The binder covers a largely hydrophobic surface of an ETS domain-containing protein from Latimeria chalumnae, where a helix near the start of the target chain lies alongside loops, a strand and helices near its end.

Target sequence: SGPIQLWQFLLELLLDRSTQSVISWTGDGWEFKLSDPNEVAKLWGRRKNKPKMNYEKLSRGLRYYYHKNIIHKTGGKRYVYRFVCDVQSLLGKTAEELHAILDVRARDQN

The starting design, a two-helix minibinder of 69 residues: SDEELAEILKQFIIEAFYLMAAMQANAGGSGEATAALRAMMRRFRRRFRRFMREYRREQRRRRREEEQQ

Structure prediction before any mutation:
């Protein structure tokens, strides 16, 4: 519908196996880590046609979500964040269950 | 196809995040916006339950085919 928001973009990357080296789920709910935050920022800049995008600017965008309760920062861990939306109540499945289903589907495609 | 099912599931996950993010952003907002979001969530749950029934049927078919080899 409207222009893509940063959290939607990050979620697309997290659900894409080909980008796991730069951004990935930690395995604890919807917690994720930007393993290569500069590369994630570059990909985001390409998506928005903002060639000067960098992690400092991307991280300011993430801080905007804190009081919106979309994404929170995991304290004490660099580059680690968490989606805090209660999607389990809507889907009836945990993050781990959904990832297992997607992982089975990807393996079956081989 | 298996690729289509995986893509559909990914889109359901993205949509679930969108709905819950919108619900969170609307905390303390208007009753009309809340009612609209609840209606969207009800339709989403119906669509997702239908998808999951089809997914489980397909998993059973594949297991039967594997057993018959």
């Amino acid at each position: 519908s409207g222009p893509i928001q940063l959290w939607q973009f990050l979620l697309e990357l997290l659900l894409d196996r080909s980008t796991q080296s730069v951004i990935s789920w930690t395995g604890d709910g919807w917690e994720f880590k930007l393993s290569d935050p500069n590369e994630v920022a570059k990909l985001w800049g390409r998506r928005k046609n903002k060639p000067k995008m960098n992690y400092e600017k991307l991280s300011r965008g993430l801080r905007y979500y804190y009081h919106k309760n979309i994404i929170h920062k995991t304290g004490g861990k660099r580059y680690v964040y968490r989606f805090v939306c209660d999607v389990q109540s809507l889907l009836g499945k945990t993050a781990e269950e959904l990832h297992a289903i997607l992982d089975v589907r990807a393996r079956d495609q081989n | 196809s298996d690729e289509e099912l995986a893509e559909i599931l990914k889109q359901f996950i993205i949509e679930a995040f969108y709905l819950m993010a919108a619900m969170q952003a609307n905390a303390g907002g208007s009753g009309e916006a809340t009612a609209a979001l609840r209606a969207m969530m009800r339709r989403f749950r119906r669509r997702f339950r239908r998808f999951m029934r089809e997914y489980r049927r397909e998993q059973r078919r594949r297991r039967r085919e594997e057993e018959q080899q």

All structures and binding effects here are computed predictions, however plausible, and none is measured. Each design applies binder mutations to the baseline, the best design so far.

Would L9I, Q24F and F44N likely compromise the binder's hold on the target?

Prediction: Yes, likely severely, so the baseline stays. Binder L9 rests against target I101 and L102, Q24 against target N69, and F44 against target L90 and L91. The variant has no reliable pose. Polar asparagine may suit those leucines poorly, but its effect is not isolated.

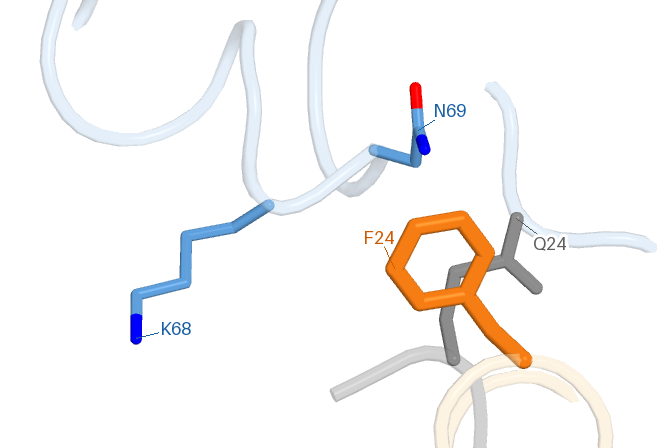
Q24F is overlaid on the baseline pose, with the old side chain gray, the new one orange, and target K68 and N69 blue. In every panel, a dashed line is a polar contact in that particular model; a bond that most other predictions lack is treated as absent in the text.

Is the A6K, R45K, Q59E design worth synthesizing if my goal is tighter binding?

Prediction: Yes, likely worth it, and it becomes the baseline. On the first helix, A6 only grazes target L102, whereas the longer K6 packs against it and hydrogen-bonds to the backbone of target I101. On the second, K45 keeps arginine's contact with target L90. Target R105 loses its hydrogen bond to binder position 59 and its salt bridge to binder D2, but is also relieved of binder R62's nearby positive charge. Binder I13 replaces I14 against target L15, and A16 gains target L90. K6 may help, though the mutations share the credit.

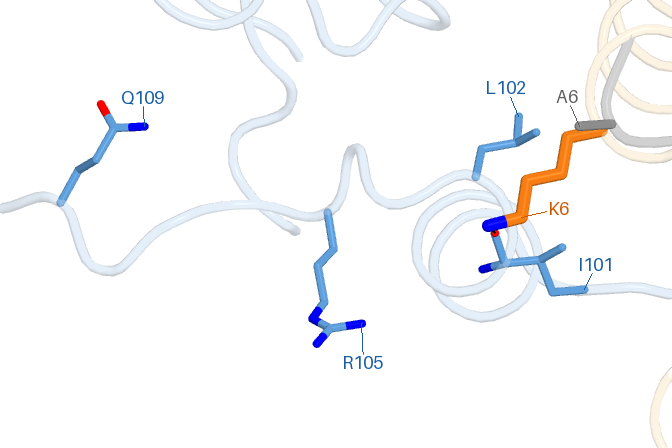
A6K is shown with target I101, L102, R105 and Q109.

Assume M20D, A21I and Y55H are introduced. Is binding predicted to drop?

Prediction: Yes, sharply, and the baseline stands. Binder M20 lies against target D86, V87 and L90, A21 skims target I70 and C85, and Y55 meets target I101. The new contacts are uncertain, though aspartate might repel target D86.

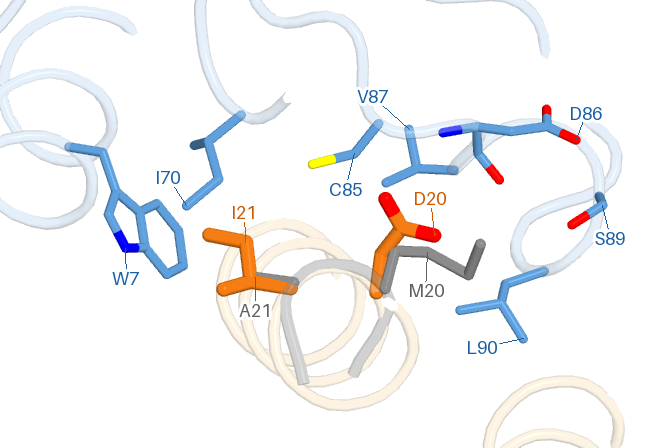
M20D and A21I are overlaid on the baseline pose near target I70, C85, D86 and L90.

Would F12V, I14M and F17I likely loosen the binder's grip?

Prediction: Yes, probably by a lot, so none is kept. V12 packs on target L91, which F12 only brushes, and M14 adds target Q8 and E12 to isoleucine's contact with L11. However, I17 loses target W30 and V87, both reached by F17. Binder K6 also loses its hydrogen bond, and A16 its packing on target V87 and L90. The smaller isoleucine plausibly underfills the ring's hydrophobic site.

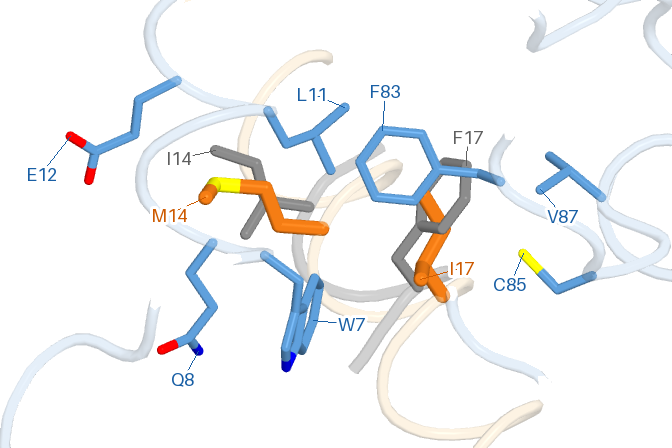
F17I and I14M are shown with target W7, Q8, L11, E12, F83 and V87.

For tighter binding, is a design with M20K, Q24N, T34M and Y55F worth making?

Prediction: No, it probably binds far worse and is set aside. In the baseline, M20 covers target D86, V87 and L90, Q24 grazes target K68 and N69, Y55 touches target I101, and T34 has no steady partner. No dependable pose emerges, and these contacts do not reveal the cause.

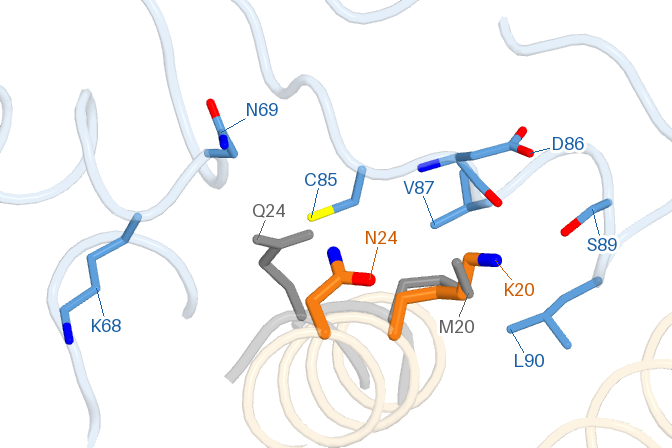
M20K and Q24N are overlaid on the baseline pose near target N69, D86, S89 and L90.

Suppose M20K, A21I, Q24N and M41Q are introduced. Is binding predicted to fall?

Prediction: No, it is predicted to rise, making this the new baseline. Where A21 scarcely reaches target I70 and C85, I21 packs against both and against W7. K20 keeps methionine's contacts, including acidic target D86, and adds a hydrogen bond to target S89. N24 only brushes target N69, and Q41 stays on target L90. Fuller hydrophobic packing and the new bond may explain the gain. M20K, A21I and Q24N all appear in earlier losing designs, so their companions evidently matter.

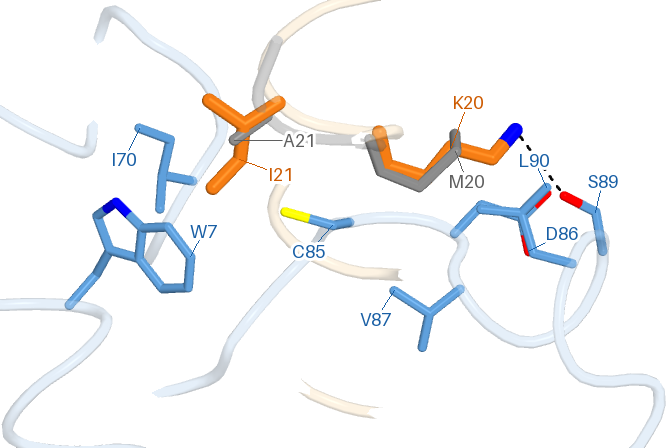
M20K and A21I are shown with target W7, I70, C85, D86 and S89.

Would L19V, Q41H and F48I likely weaken the hold?

Prediction: Yes, likely a great deal, and the baseline remains. Binder L19 and Q41 touch target L90, while F48 touches target L91. The variant cannot be placed with confidence, but the smaller side chains at 19 and 48 may cover these leucines less well.

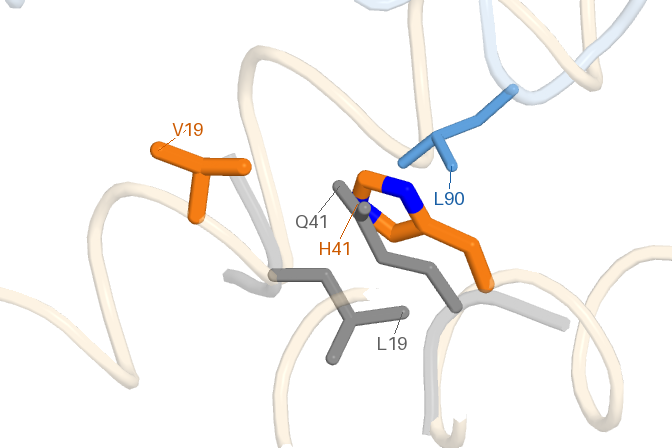
Q41H and L19V are overlaid on the baseline pose beside target L90.

Does the K6M, F17Y, Q41L, R56Q design merit synthesis as a tighter binder?

Prediction: No, it probably binds much worse and is dropped. Its pose is uncertain. Methionine cannot make K6's side-chain hydrogen bond to target I101, and tyrosine adds a hydroxyl to F17's hydrophobic surroundings. Either might outweigh removing binder R56's like charge near target K93. The effect of replacing Q41 against target L90 is unclear.

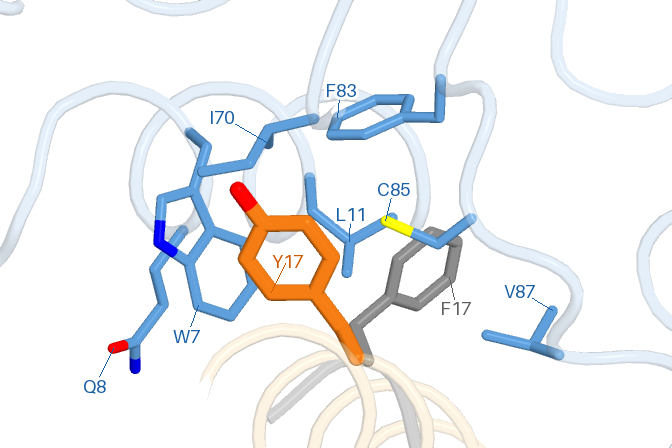
F17Y is overlaid on the baseline pose among target W7, L11, F83, C85 and V87.

With L9M, I13W, I14L and K20Y in place, is binding predicted to drop?

Prediction: Yes, steeply, so the baseline holds. Binder L9 contacts target I101 and L102, I13 nestles among target L15, W30 and L98, and I14 meets target Q8 and L11. With no trustworthy pose, crowding by tryptophan and loss of K20's bond to target S89 are only possible causes.

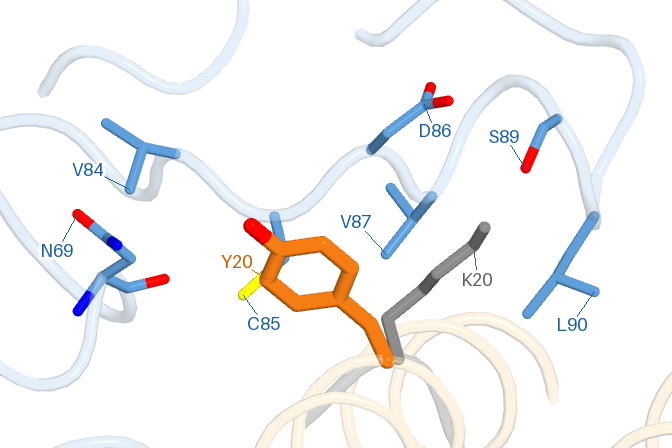
K20Y is overlaid on the baseline pose near target D86, V87, S89 and L90.

Would Y18A, E32P and E65R likely compromise the binder's grip?

Prediction: Unlikely; it probably stays about the same, and the baseline is retained. A18 still touches target W7 but gives up tyrosine's packing and hydrogen bond with target Q8, suggesting that these are dispensable. Binder K20 trades target V87 for C85. Positions 32 and 65 make no lasting contact before or after.

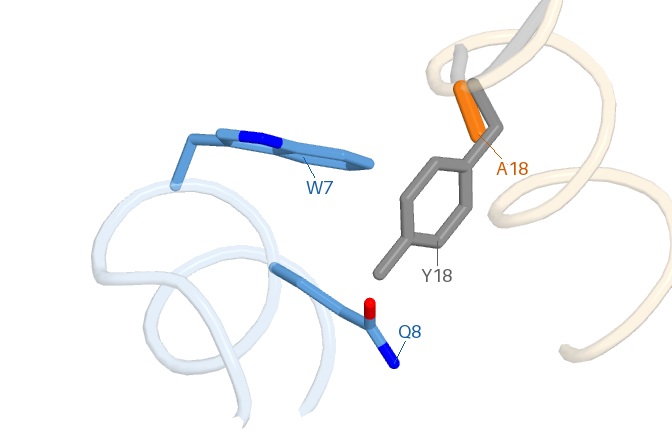
Y18A is shown with target W7 and Q8.

If I want tighter binding, should I make the K10F, A16K, I21Y, F44Y design?

Prediction: No, far weaker binding is expected, and it is discarded. Binder K10 lies on target L15 and L102, A16 on target V87, L90 and L91, I21 on target W7, I70 and C85, and F44 on target L90 and L91. No reliable pose results. A long, charged lysine may fit poorly in alanine's hydrophobic niche.

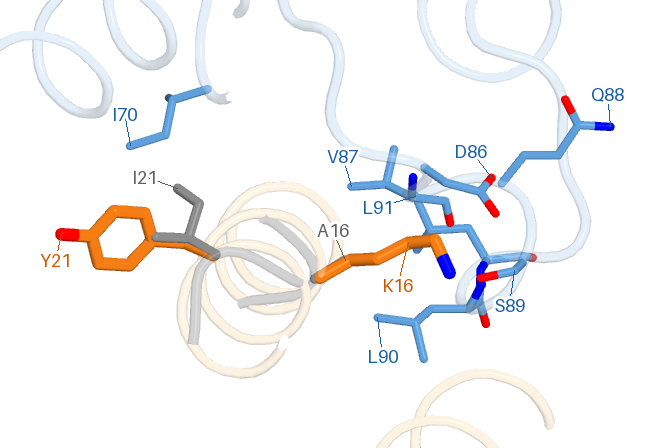
I21Y and A16K are overlaid on the baseline pose near target I70, V87, L90 and L91.

Assume A16R, K20R, Q41E and K45E are introduced. Is binding expected to decline?

Prediction: Yes, greatly, so none carries forward. All four original residues touch target L90, and their replacements cannot be placed reliably. New charges around that leucine, particularly a bulky arginine at 16, could disrupt its packing.

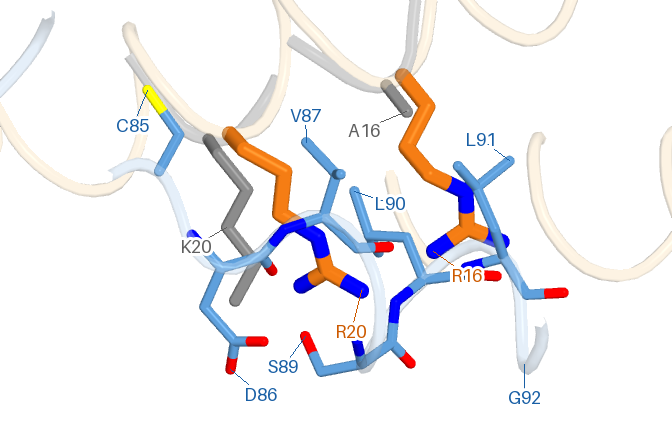
K20R and A16R are overlaid on the baseline pose near target D86, V87, L90 and L91.

Would I13R, K20Y, I21K and N24K likely undermine the hold?

Prediction: Yes, probably severely, leaving the baseline unchanged. Binder I13 and I21 cover hydrophobic patches around target W30 and I70 respectively, K20 bonds to target S89, and N24 grazes target N69. The new pose is unresolved, but burying charges in place of both isoleucines is plausibly costly.

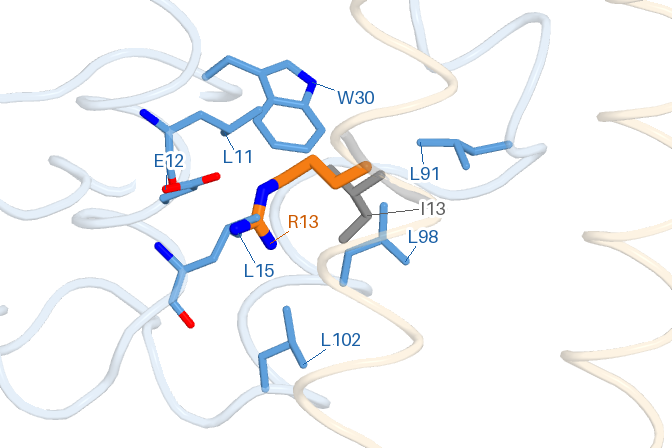
I13R is overlaid on the baseline pose among target L15, W30, L98 and L102.

Is the E3R, L9M, F12R, L19F design worth synthesizing for a tighter hold?

Prediction: No, it probably binds far worse and is not adopted. Binder E3 and F12 only skim target R17 and L91 respectively, while L9 meets target I101 and L102, and L19 meets target L90. Charge at 12 or bulk at 19 might interfere, but without a dependable pose the cause stays open.

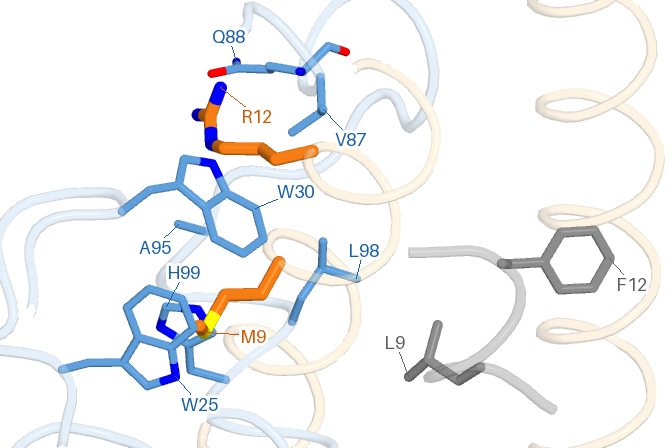
L9M and F12R are overlaid on the baseline pose near target W30, V87, A95 and L98.

Suppose L5E, M40K and E67A are introduced. Is binding predicted to drop?

Prediction: No, it is predicted to stay about level, and the baseline is kept. None of these positions steadily touches the target before or after, which likely explains the tolerance.

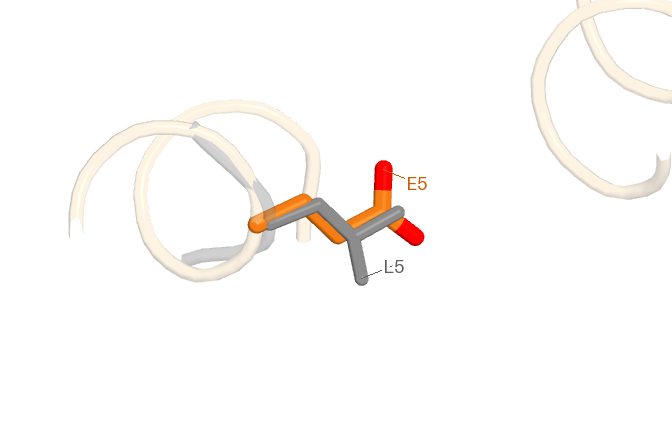
L5E is shown with no target residue close enough to draw.

Would L9A, A16W, F17Y and Y18S likely compromise the hold?

Prediction: Yes, likely by a wide margin, so the baseline stays. The variant has no convincing pose. Alanine may fall short of L9's partners, target I101 and L102, while tryptophan may crowd A16's site by target V87, and tyrosine may bury a hydroxyl in F17's. Y18's bond to target Q8 seems less important, given the design containing Y18A.

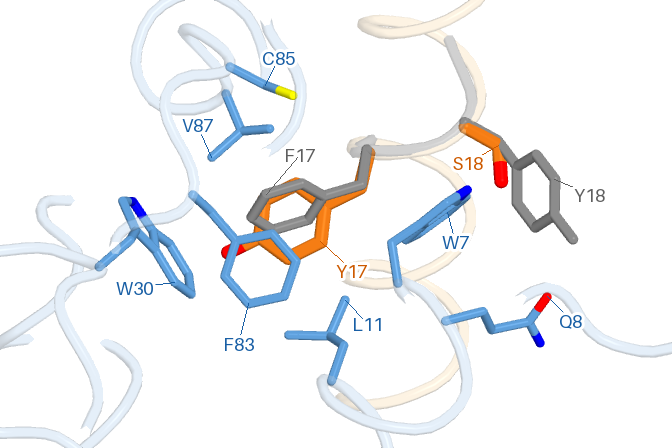
F17Y and Y18S are overlaid on the baseline pose near target W7, Q8, L11, W30 and F83.

The best design overall carries A6K, M20K, A21I, Q24N, M41Q, R45K and Q59E. It has a confidently modelled interface and is predicted to bind better than the starting design.

Final sequence: SDEELKEILKQFIIEAFYLKIAMNANAGGSGEATAALRAMQRRFKRRFRRFMREYRREERRRRREEEQQ

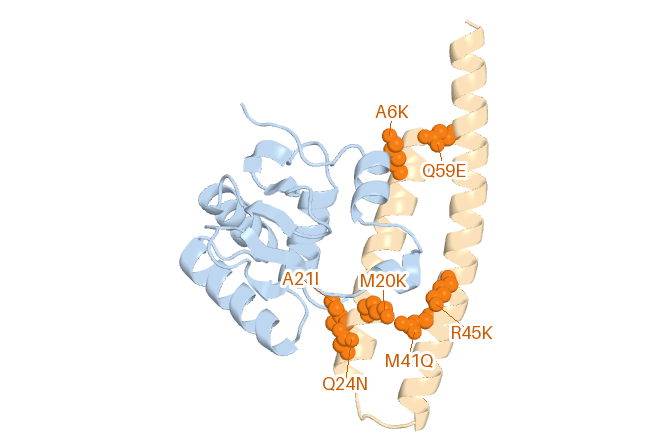
The final complex shows the target in pale blue and the binder in pale orange, with side chains that differ from the start as orange spheres.

Against this target, the predictions favor a hydrophobic face on the binder's first helix: phenylalanine at 17 among target W7, L11, W30, F83, C85 and V87, aliphatic side chains at 9, 13, 14 and 21, and a small alanine at 16. Binder L19, F44 and F48 extend that face over target L90 and L91. At the edges, the favored lysines at 6 and 20 combine packing with hydrogen bonds to the target's I101 backbone and S89. Binder position 18 and several positions away from the interface appear tolerant.

The predictions disfavor designs that put charge or large rings at 13 or 16, replace F17, place lysine or tyrosine at 21, or shrink the side chains at 19, 44 and 48. Because every design changes several residues together, these preferences are inferences from combinations.